Researcher: The binder covers a mostly helical surface, with some adjoining loop, on a helix-turn-helix transcriptional regulator from Methanobrevibacter. It is a nanobody, numbered sequentially rather than by an antibody scheme.

Target: MALEEKLYGNQFERNIVGSAIKSISNKWTFYILKDLFLGKKRFTQFQENRPNLDNKSLSRCLKSMENNNLIEKKINNHETEYFLTSKGMKLNKILYELIIFALDTHDGDFYTNEEIMFIKETYIDILNL

Starting binder: EVQLVESGGGLVQPGRSLTLSCAASGFSIDNYVGGWYRQAPGKQRELVAAIARSPTLYADSVKGRFTISRDNAKNSIYLQMNSLRPEDTALYYCALVEPGNYLSPDNEYAYWGQGTQVTVSS

This is the structural model for those sequences.
């Protein structure tokens, strides 16, 4: 993208918001991030219970995440496995706030206060917060 | 492949105790909510207890009588059932669920065991 290219000698001011949004703009990115925090690491595991996530879409998402240095891949026992990088792990707070937003804006009283606290505490643990 | 195996069910008299065990294989339980659910004949499956790494949640009908626990080294979760009552009679299922989905027993984000029968009768 032209805005992300820096011309030597004529650098534009860095677009901090745009850069952050680009890193997470694939619609599957936060689904895969959640899966990685849950301990999933293989291509087929990311597709479990996701009939709309075909091979081409998942490959594009994983490639985008890799290009943005959110994940890296390793070969283990003849299988490709994916792991969060140090940069990818820093998205833990954003994922948590997405969960908080969903809990805070859910219509009706689907959860009791005790159940909400259980969900929040559980995600604090999983996301290493 | 993920597999869950329950054990410890049986026939006991009211007021007695049982311990249910659920051993998982195929992945680590560390980041999942472990849950015990039960289904009595003619009833819907209901949550009995849930445990994440440390926080726990119990159905009101079992609070103070049942204790859920986990042992990550054995990749297992347990349900200690004390002061059993005839209304606790049910088929008990272990599940490993994503944290936001533990209240929805038929959700697509869970792995389920086959169930173990608990019968409380004189």
């Amino acid at each position: 993208m032209a805005l992300e290219e820096k011309l030597y000698g004529n650098q534009f001011e860095r677009n901090i918001v745009g850069s952050a949004i680009k890193s997470i703009s694939n619609k599957w990115t936060f689904y895969i991030l959640k899966d990685l925090f849950l301990g999933k690491k293989r291509f087929t595991q990311f597709q479990e219970n996701r009939p709309n996530l075909d091979n081409k879409s998942l490959s594009r998402c994983l490639k985008s995440m890799e290009n943005n240095n959110l994940i890296e891949k390793k070969i283990n026992n003849h299988e490709t496995e994916y792991f969060l990088t140090s940069k990818g792990m820093k998205l833990n707070k954003i994922l948590y706030e997405l969960i908080i937003f969903a809990l805070d804006t859910h219509d009706g009283d689907f959860y009791t206060n005790e159940e909400i606290m259980f969900i929040k505490e559980t995600y604090i643990d999983i996301l290493n917060l | 492949e993920v597999q869950l195996v329950e054990s410890g069910g049986g026939l006991v008299q009211p007021g007695r105790s049982l311990t249910l065990s659920c051993a998982a294989s195929g992945f680590s339980i560390d980041n999942y909510v472990g849950g015990w659910y039960r289904q009595a004949p003619g009833k819907q499956r209901e949550l009995v207890a849930a445990i994440a790494r440390s926080p726990t949640l119990y159905a009101d009908s079992v609070k103070g009588r049942f204790t859920i626990s986990r042992d990550n080294a054995k990749n297992s979760i347990y349900l200690q059932m004390n002061s059993l009552r005839p209304e606790d009679t049910a088929l008990y299922y272990c599940a490993l669920v994503e944290p936001g989905n533990y209240l929805s027993p038929d959700n697509e984000y869970a792995y389920w065991g086959q169930g173990t029968q608990v019968t409380v009768s004189s």

Modeller: Every structure and binding outcome here is a computational prediction, not a measurement.

Researcher: So if I introduce L57P/Y111N, does predicted binding go down?

Modeller: Yes, it drops. Binder L57 in CDR2 lies against target E114, E115 and F118, while binder Y111 in CDR3 hydrogen-bonds to target E48. The mutant has no reliable pose, and the start remains the current lead.

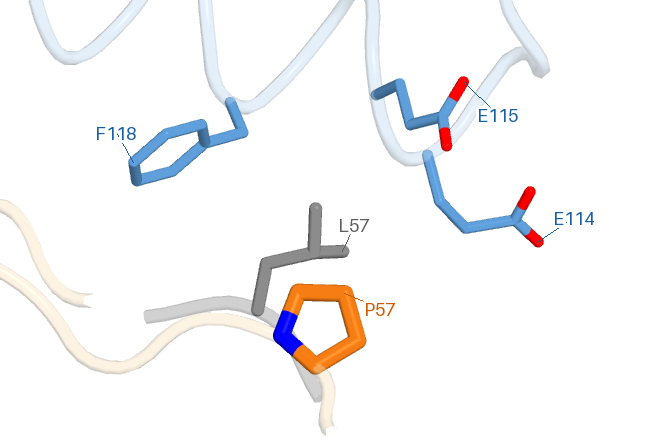
L57P beside target E114, E115 and F118, with the old side chain gray, the new orange and target residues blue. In every panel, a dashed line is a polar contact in that particular model; the text follows the consensus of the predictions, so the two can differ.

Researcher: Is Y32F/R53F/L103I likely to strengthen binding?

Modeller: Yes, likely, and it becomes the current lead. In CDR2, F53 extends the arginine's contact with target D125 to T122 and I126, and binder S54 gains hydrogen bonds to D125. CDR1's F32 leaves target L38, while CDR3's I103 keeps the leucine's partners. No edit can be credited alone.

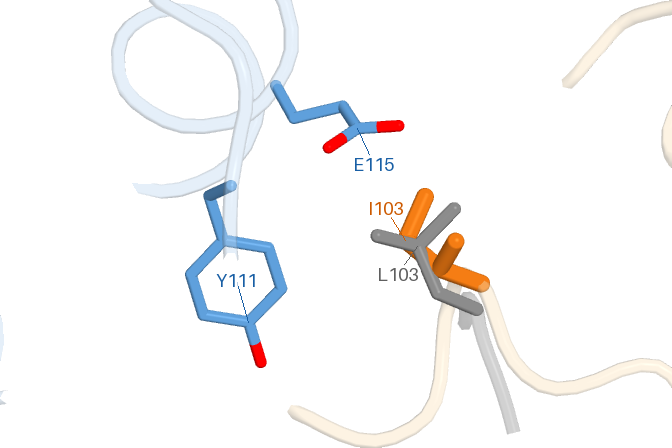
L103I beside target Y111 and E115.

Researcher: Would N31F/P55Y/T56E be expected to raise or lower binding?

Modeller: Lower it sharply, most likely. Binder N31 hydrogen-bonds to target L38's backbone, which a phenylalanine side chain cannot do. Binder P55 rests on target F118 and E121, and binder T56 grazes F118. The mutant cannot be placed confidently.

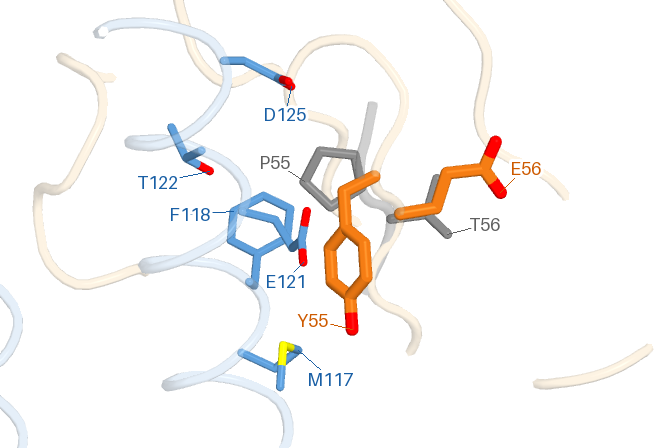
P55Y/T56E near target F118, E121 and D125.

Researcher: With V33T/P99L, does modelled binding go down?

Modeller: No, it goes up, making this the current lead. CDR1's T33 still touches target F118. CDR3's L99 keeps target L38 and I126, adding T122 and a backbone hydrogen bond to K34. Replacing proline may free the backbone and extend hydrophobic reach, though neither edit is isolated.

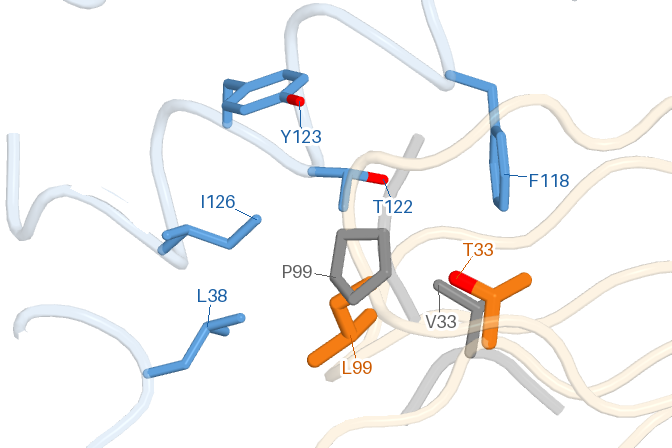
V33T/P99L among target L38, F118, T122 and I126.

Researcher: Is I51W/S54D/Y102F likely to strengthen binding?

Modeller: No, it probably weakens it greatly. Binder I51 and S54 skim target F118 and D125 respectively, and binder Y102 meets target Y111. The new aspartate might repel D125, but there is no dependable pose to support that.

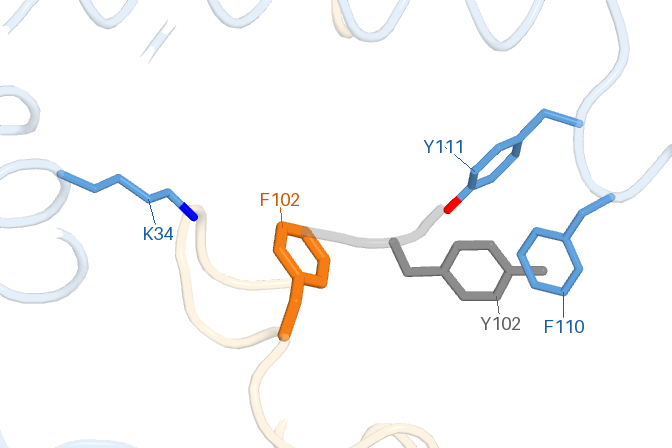
Y102F laid onto the earlier pose, near target K34, F110 and Y111.

Researcher: Should A50W/P55Y/Y109K raise or lower binding?

Modeller: Lower it steeply, most likely. Binder A50 and P55 sit against target F118, and binder Y109 against target N49. Two bulky rings may crowd F118, although the mutant's placement is uncertain.

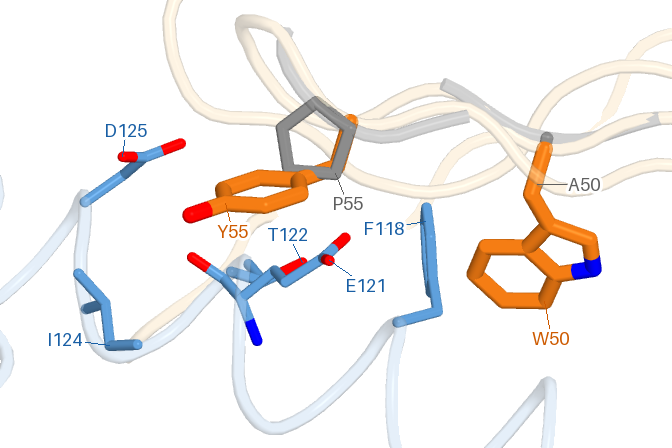
A50W/P55Y laid onto the earlier pose, near target F118, E121 and T122.

Researcher: If I introduce P55I/G100Y/Y102F, does predicted binding fall?

Modeller: Yes, a long way. Binder Y100 keeps glycine's backbone bond to target Y123, F102 moves from target Y111 to K34, I99 and Y123, and I55 trades target E121 for D125. The pose shifts, and binder N31 loses target L38.

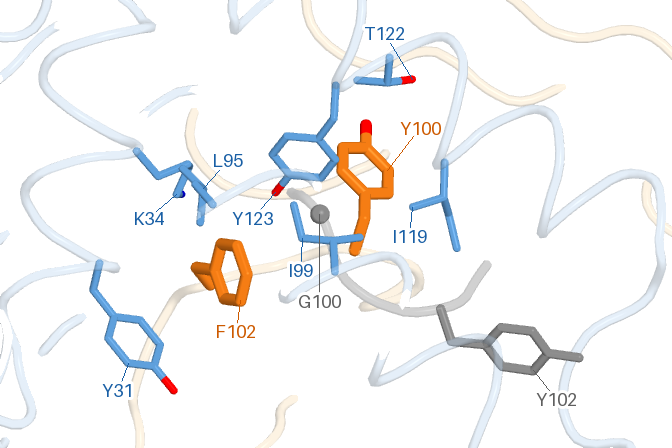
G100Y/Y102F near target Y31, K34, I99 and Y123, with the old binder laid onto the new pose.

Researcher: Is F53L/G100S likely to help binding?

Modeller: No, it probably weakens it. Binder L53 keeps target D125 but loses I126. Binder S100 now touches target K34, while binder L99 loses its bond to that lysine, so even a small side chain may disturb this loop.

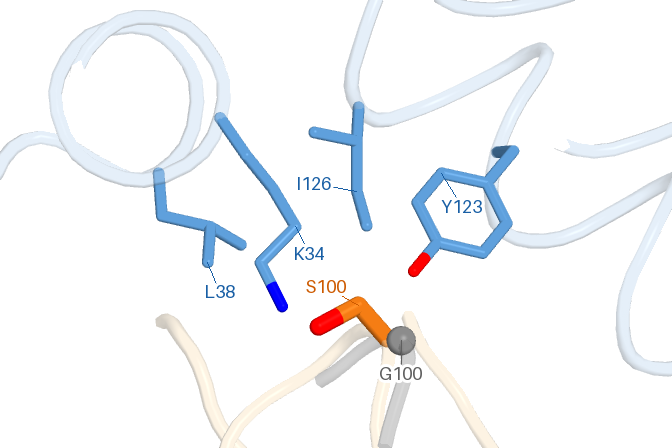
G100S among target K34, L38, Y123 and I126.

Researcher: Relative to the current lead, would F53R/Y102S/I103L raise or lower binding?

Modeller: Raise it, most likely, and these edits carry forward. Binder R53 gives up target I126 but forms a salt bridge with D125. Binder S102 leaves target Y111, and L103 reaches target F118 where isoleucine had no steady partner. Two edits restore starting residues, so the earlier gain does not show that F53 or I103 helped.

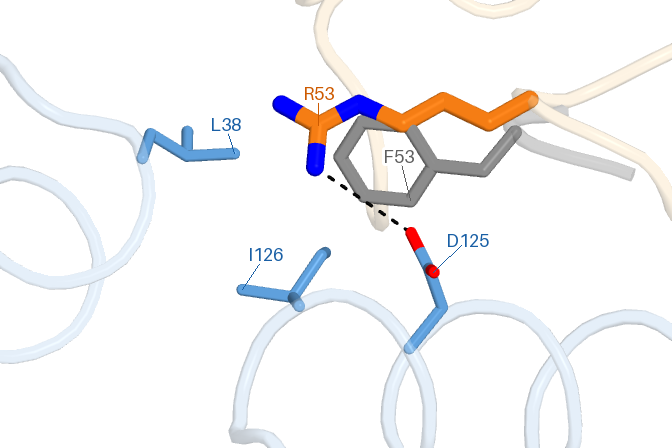
F53R beside target L38, D125 and I126.

Researcher: Does P55F/L99Q/G100Y bring computed binding down?

Modeller: Yes, it drops heavily, with no trustworthy pose. Glutamine puts a polar group where binder L99 meets hydrophobic target L38 and I126. Large rings also replace compact binder P55 and G100, so any of the three could be responsible.

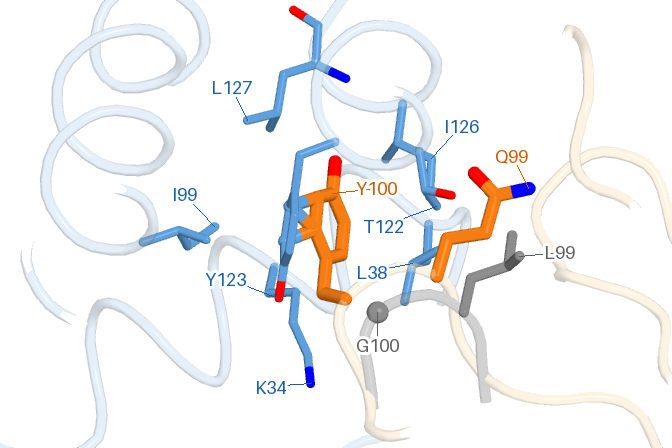
L99Q/G100Y among target K34, L38, Y123 and I126.

Researcher: Is T33Y/Y109N likely to strengthen binding?

Modeller: No, it probably weakens it greatly. Binder Y33 keeps target F118 and adds T122, but N109 only brushes target N49, where tyrosine packed. Binder E98 also loses target L38. These modest changes do not readily explain so large a fall.

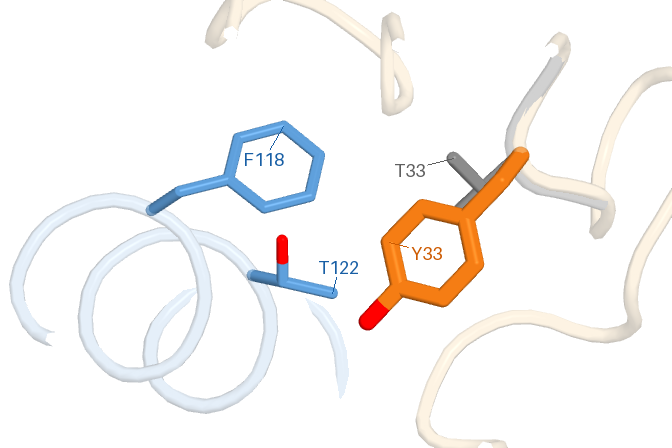
T33Y beside target F118 and T122.

Researcher: Would you expect E98D/G100Q/N101M to raise or lower binding?

Modeller: Lower it sharply, most likely. Binder E98 forms salt bridges with target K34 and K40, whereas D98 holds neither, perhaps because it is shorter. The pose shifts: binder Q100 leaves target Y123 for K34, D35 and Q45, and M101 swaps a hydrogen bond to target K34 for contact with N49.

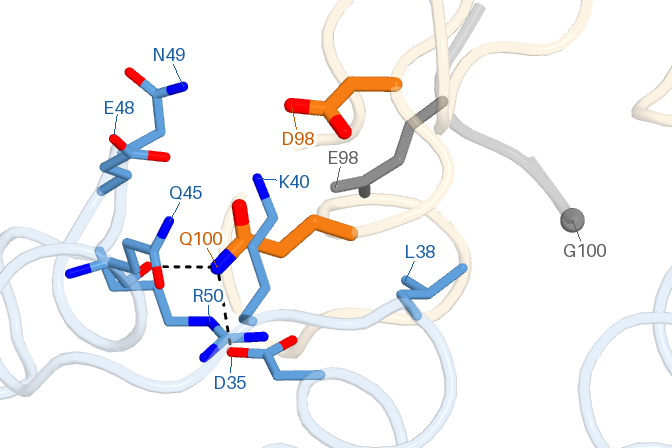
E98D/G100Q near target D35, K40 and Q45, with the old binder laid onto the new pose.

Researcher: If I introduce N31Q/E98I, does predicted binding go down?

Modeller: Yes, steeply. Binder Q31 keeps the hydrogen bond to target L38, but uncharged I98 loses both lysine salt bridges, a plausible cause. Binder R53's bridge to target D125 also goes.

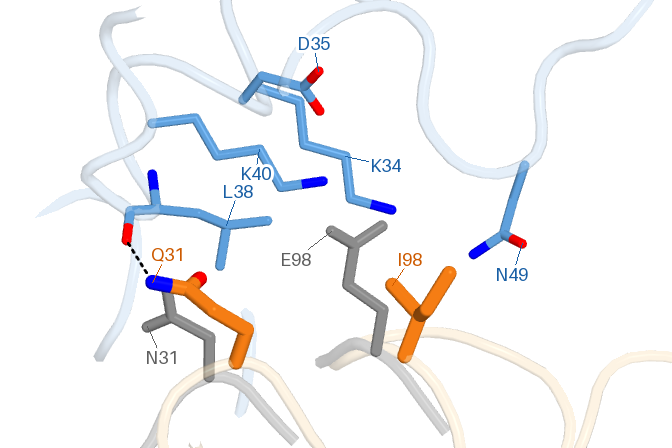
N31Q/E98I near target K34, L38, K40 and N49.

Researcher: Is P55K/E98Q/G100W likely to improve binding?

Modeller: No, it is probably far weaker. Binder K55 keeps proline's partners, but neutral Q98 loses the salt bridges, and W100 leaves target Y123 for Y31, K34, L95 and I99. In the shifted pose, binder framework residue K63 loses its bridge to target E114.

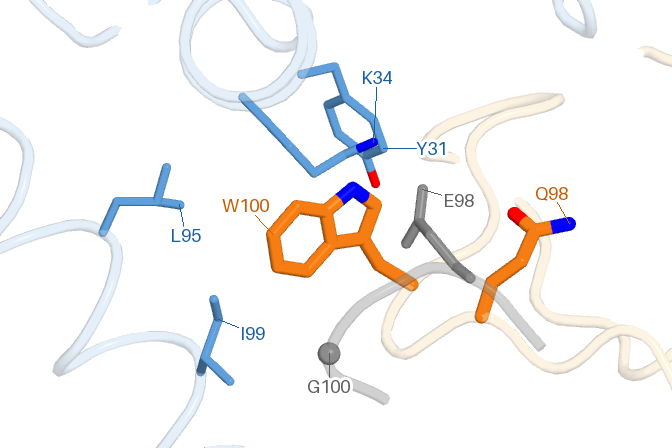
E98Q/G100W near target Y31, K34, L95 and I99, with the old binder laid onto the new pose.

Researcher: Would G100Q/L103P raise or lower binding?

Modeller: Lower it greatly, most likely. Binder P103 still touches target F118, and Q100 keeps the bond to target Y123 while adding K34. However, binder N31 and E98 both stop packing against target L38, suggesting a cost beyond the edited positions.

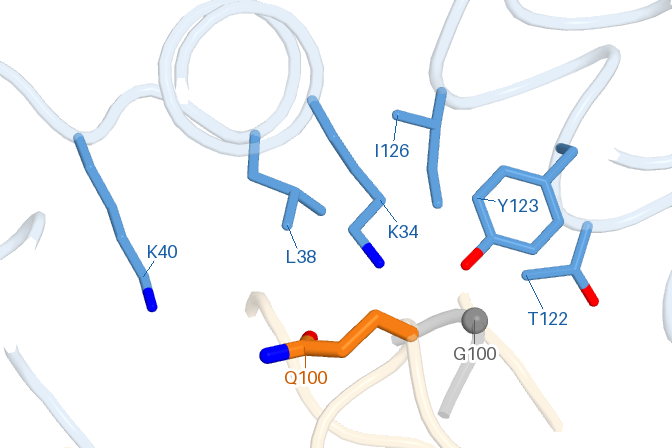
G100Q among target K34, L38 and Y123.

Researcher: With L99S/Y109F, does modelled binding go down?

Modeller: Yes, it drops. Binder F109 still meets target N49, but S99 retains only target I126, losing K34, L38 and T122. Serine may be too small and polar for that patch.

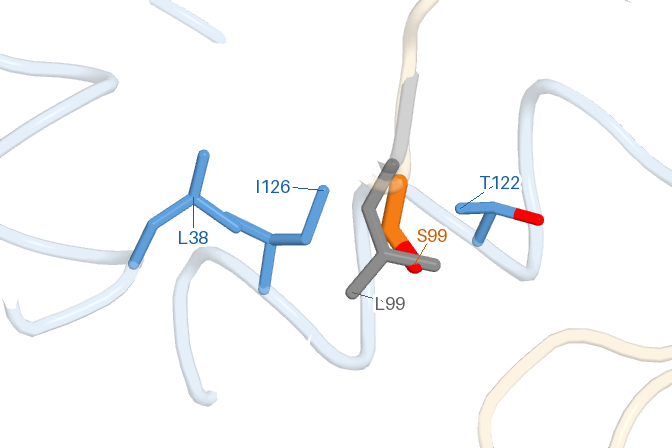
L99S beside target L38, T122 and I126.

Researcher: Which design comes out best overall?

Modeller: The one carrying Y32F/V33T/P99L/Y102S. It is predicted to bind far better than the start, with moderate confidence in its interface.

Its sequence: EVQLVESGGGLVQPGRSLTLSCAASGFSIDNFTGGWYRQAPGKQRELVAAIARSPTLYADSVKGRFTISRDNAKNSIYLQMNSLRPEDTALYYCALVELGNSLSPDNEYAYWGQGTQVTVSS

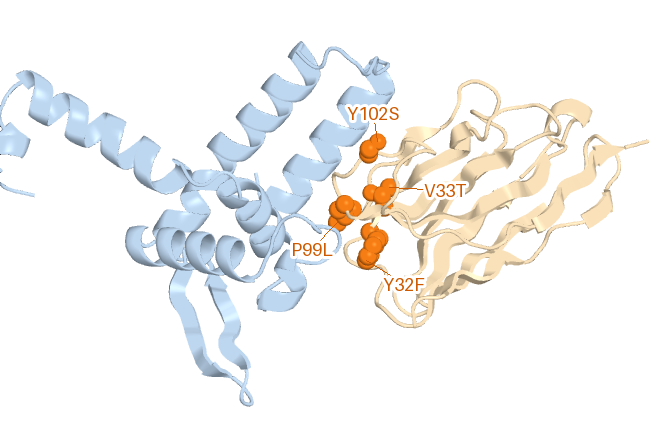
The whole final complex, with the target pale blue, the binder pale orange and side chains differing from the start as orange spheres.

Researcher: What does this target want from a binder?

Modeller: The predictions favor small or aliphatic side chains around target F118, supplied by binder T33, A50, A52, P55, L57 and L103. They also favor a hydrophobic leucine at binder position 99, spanning target L38, T122 and I126.

Complementary charges surround that packing: binder E98 with target K34 and K40, R53 with target D125, and K63 with target E114. Binder N31 adds a hydrogen bond to target L38, and Y109 lays a ring against target N49.

The predictions argue against polar residues at binder position 99, bulky rings near target F118, and replacing binder P55, E98 or G100. Every mutant altering one of those three fares worse, though always alongside other edits, so their individual importance is an inference.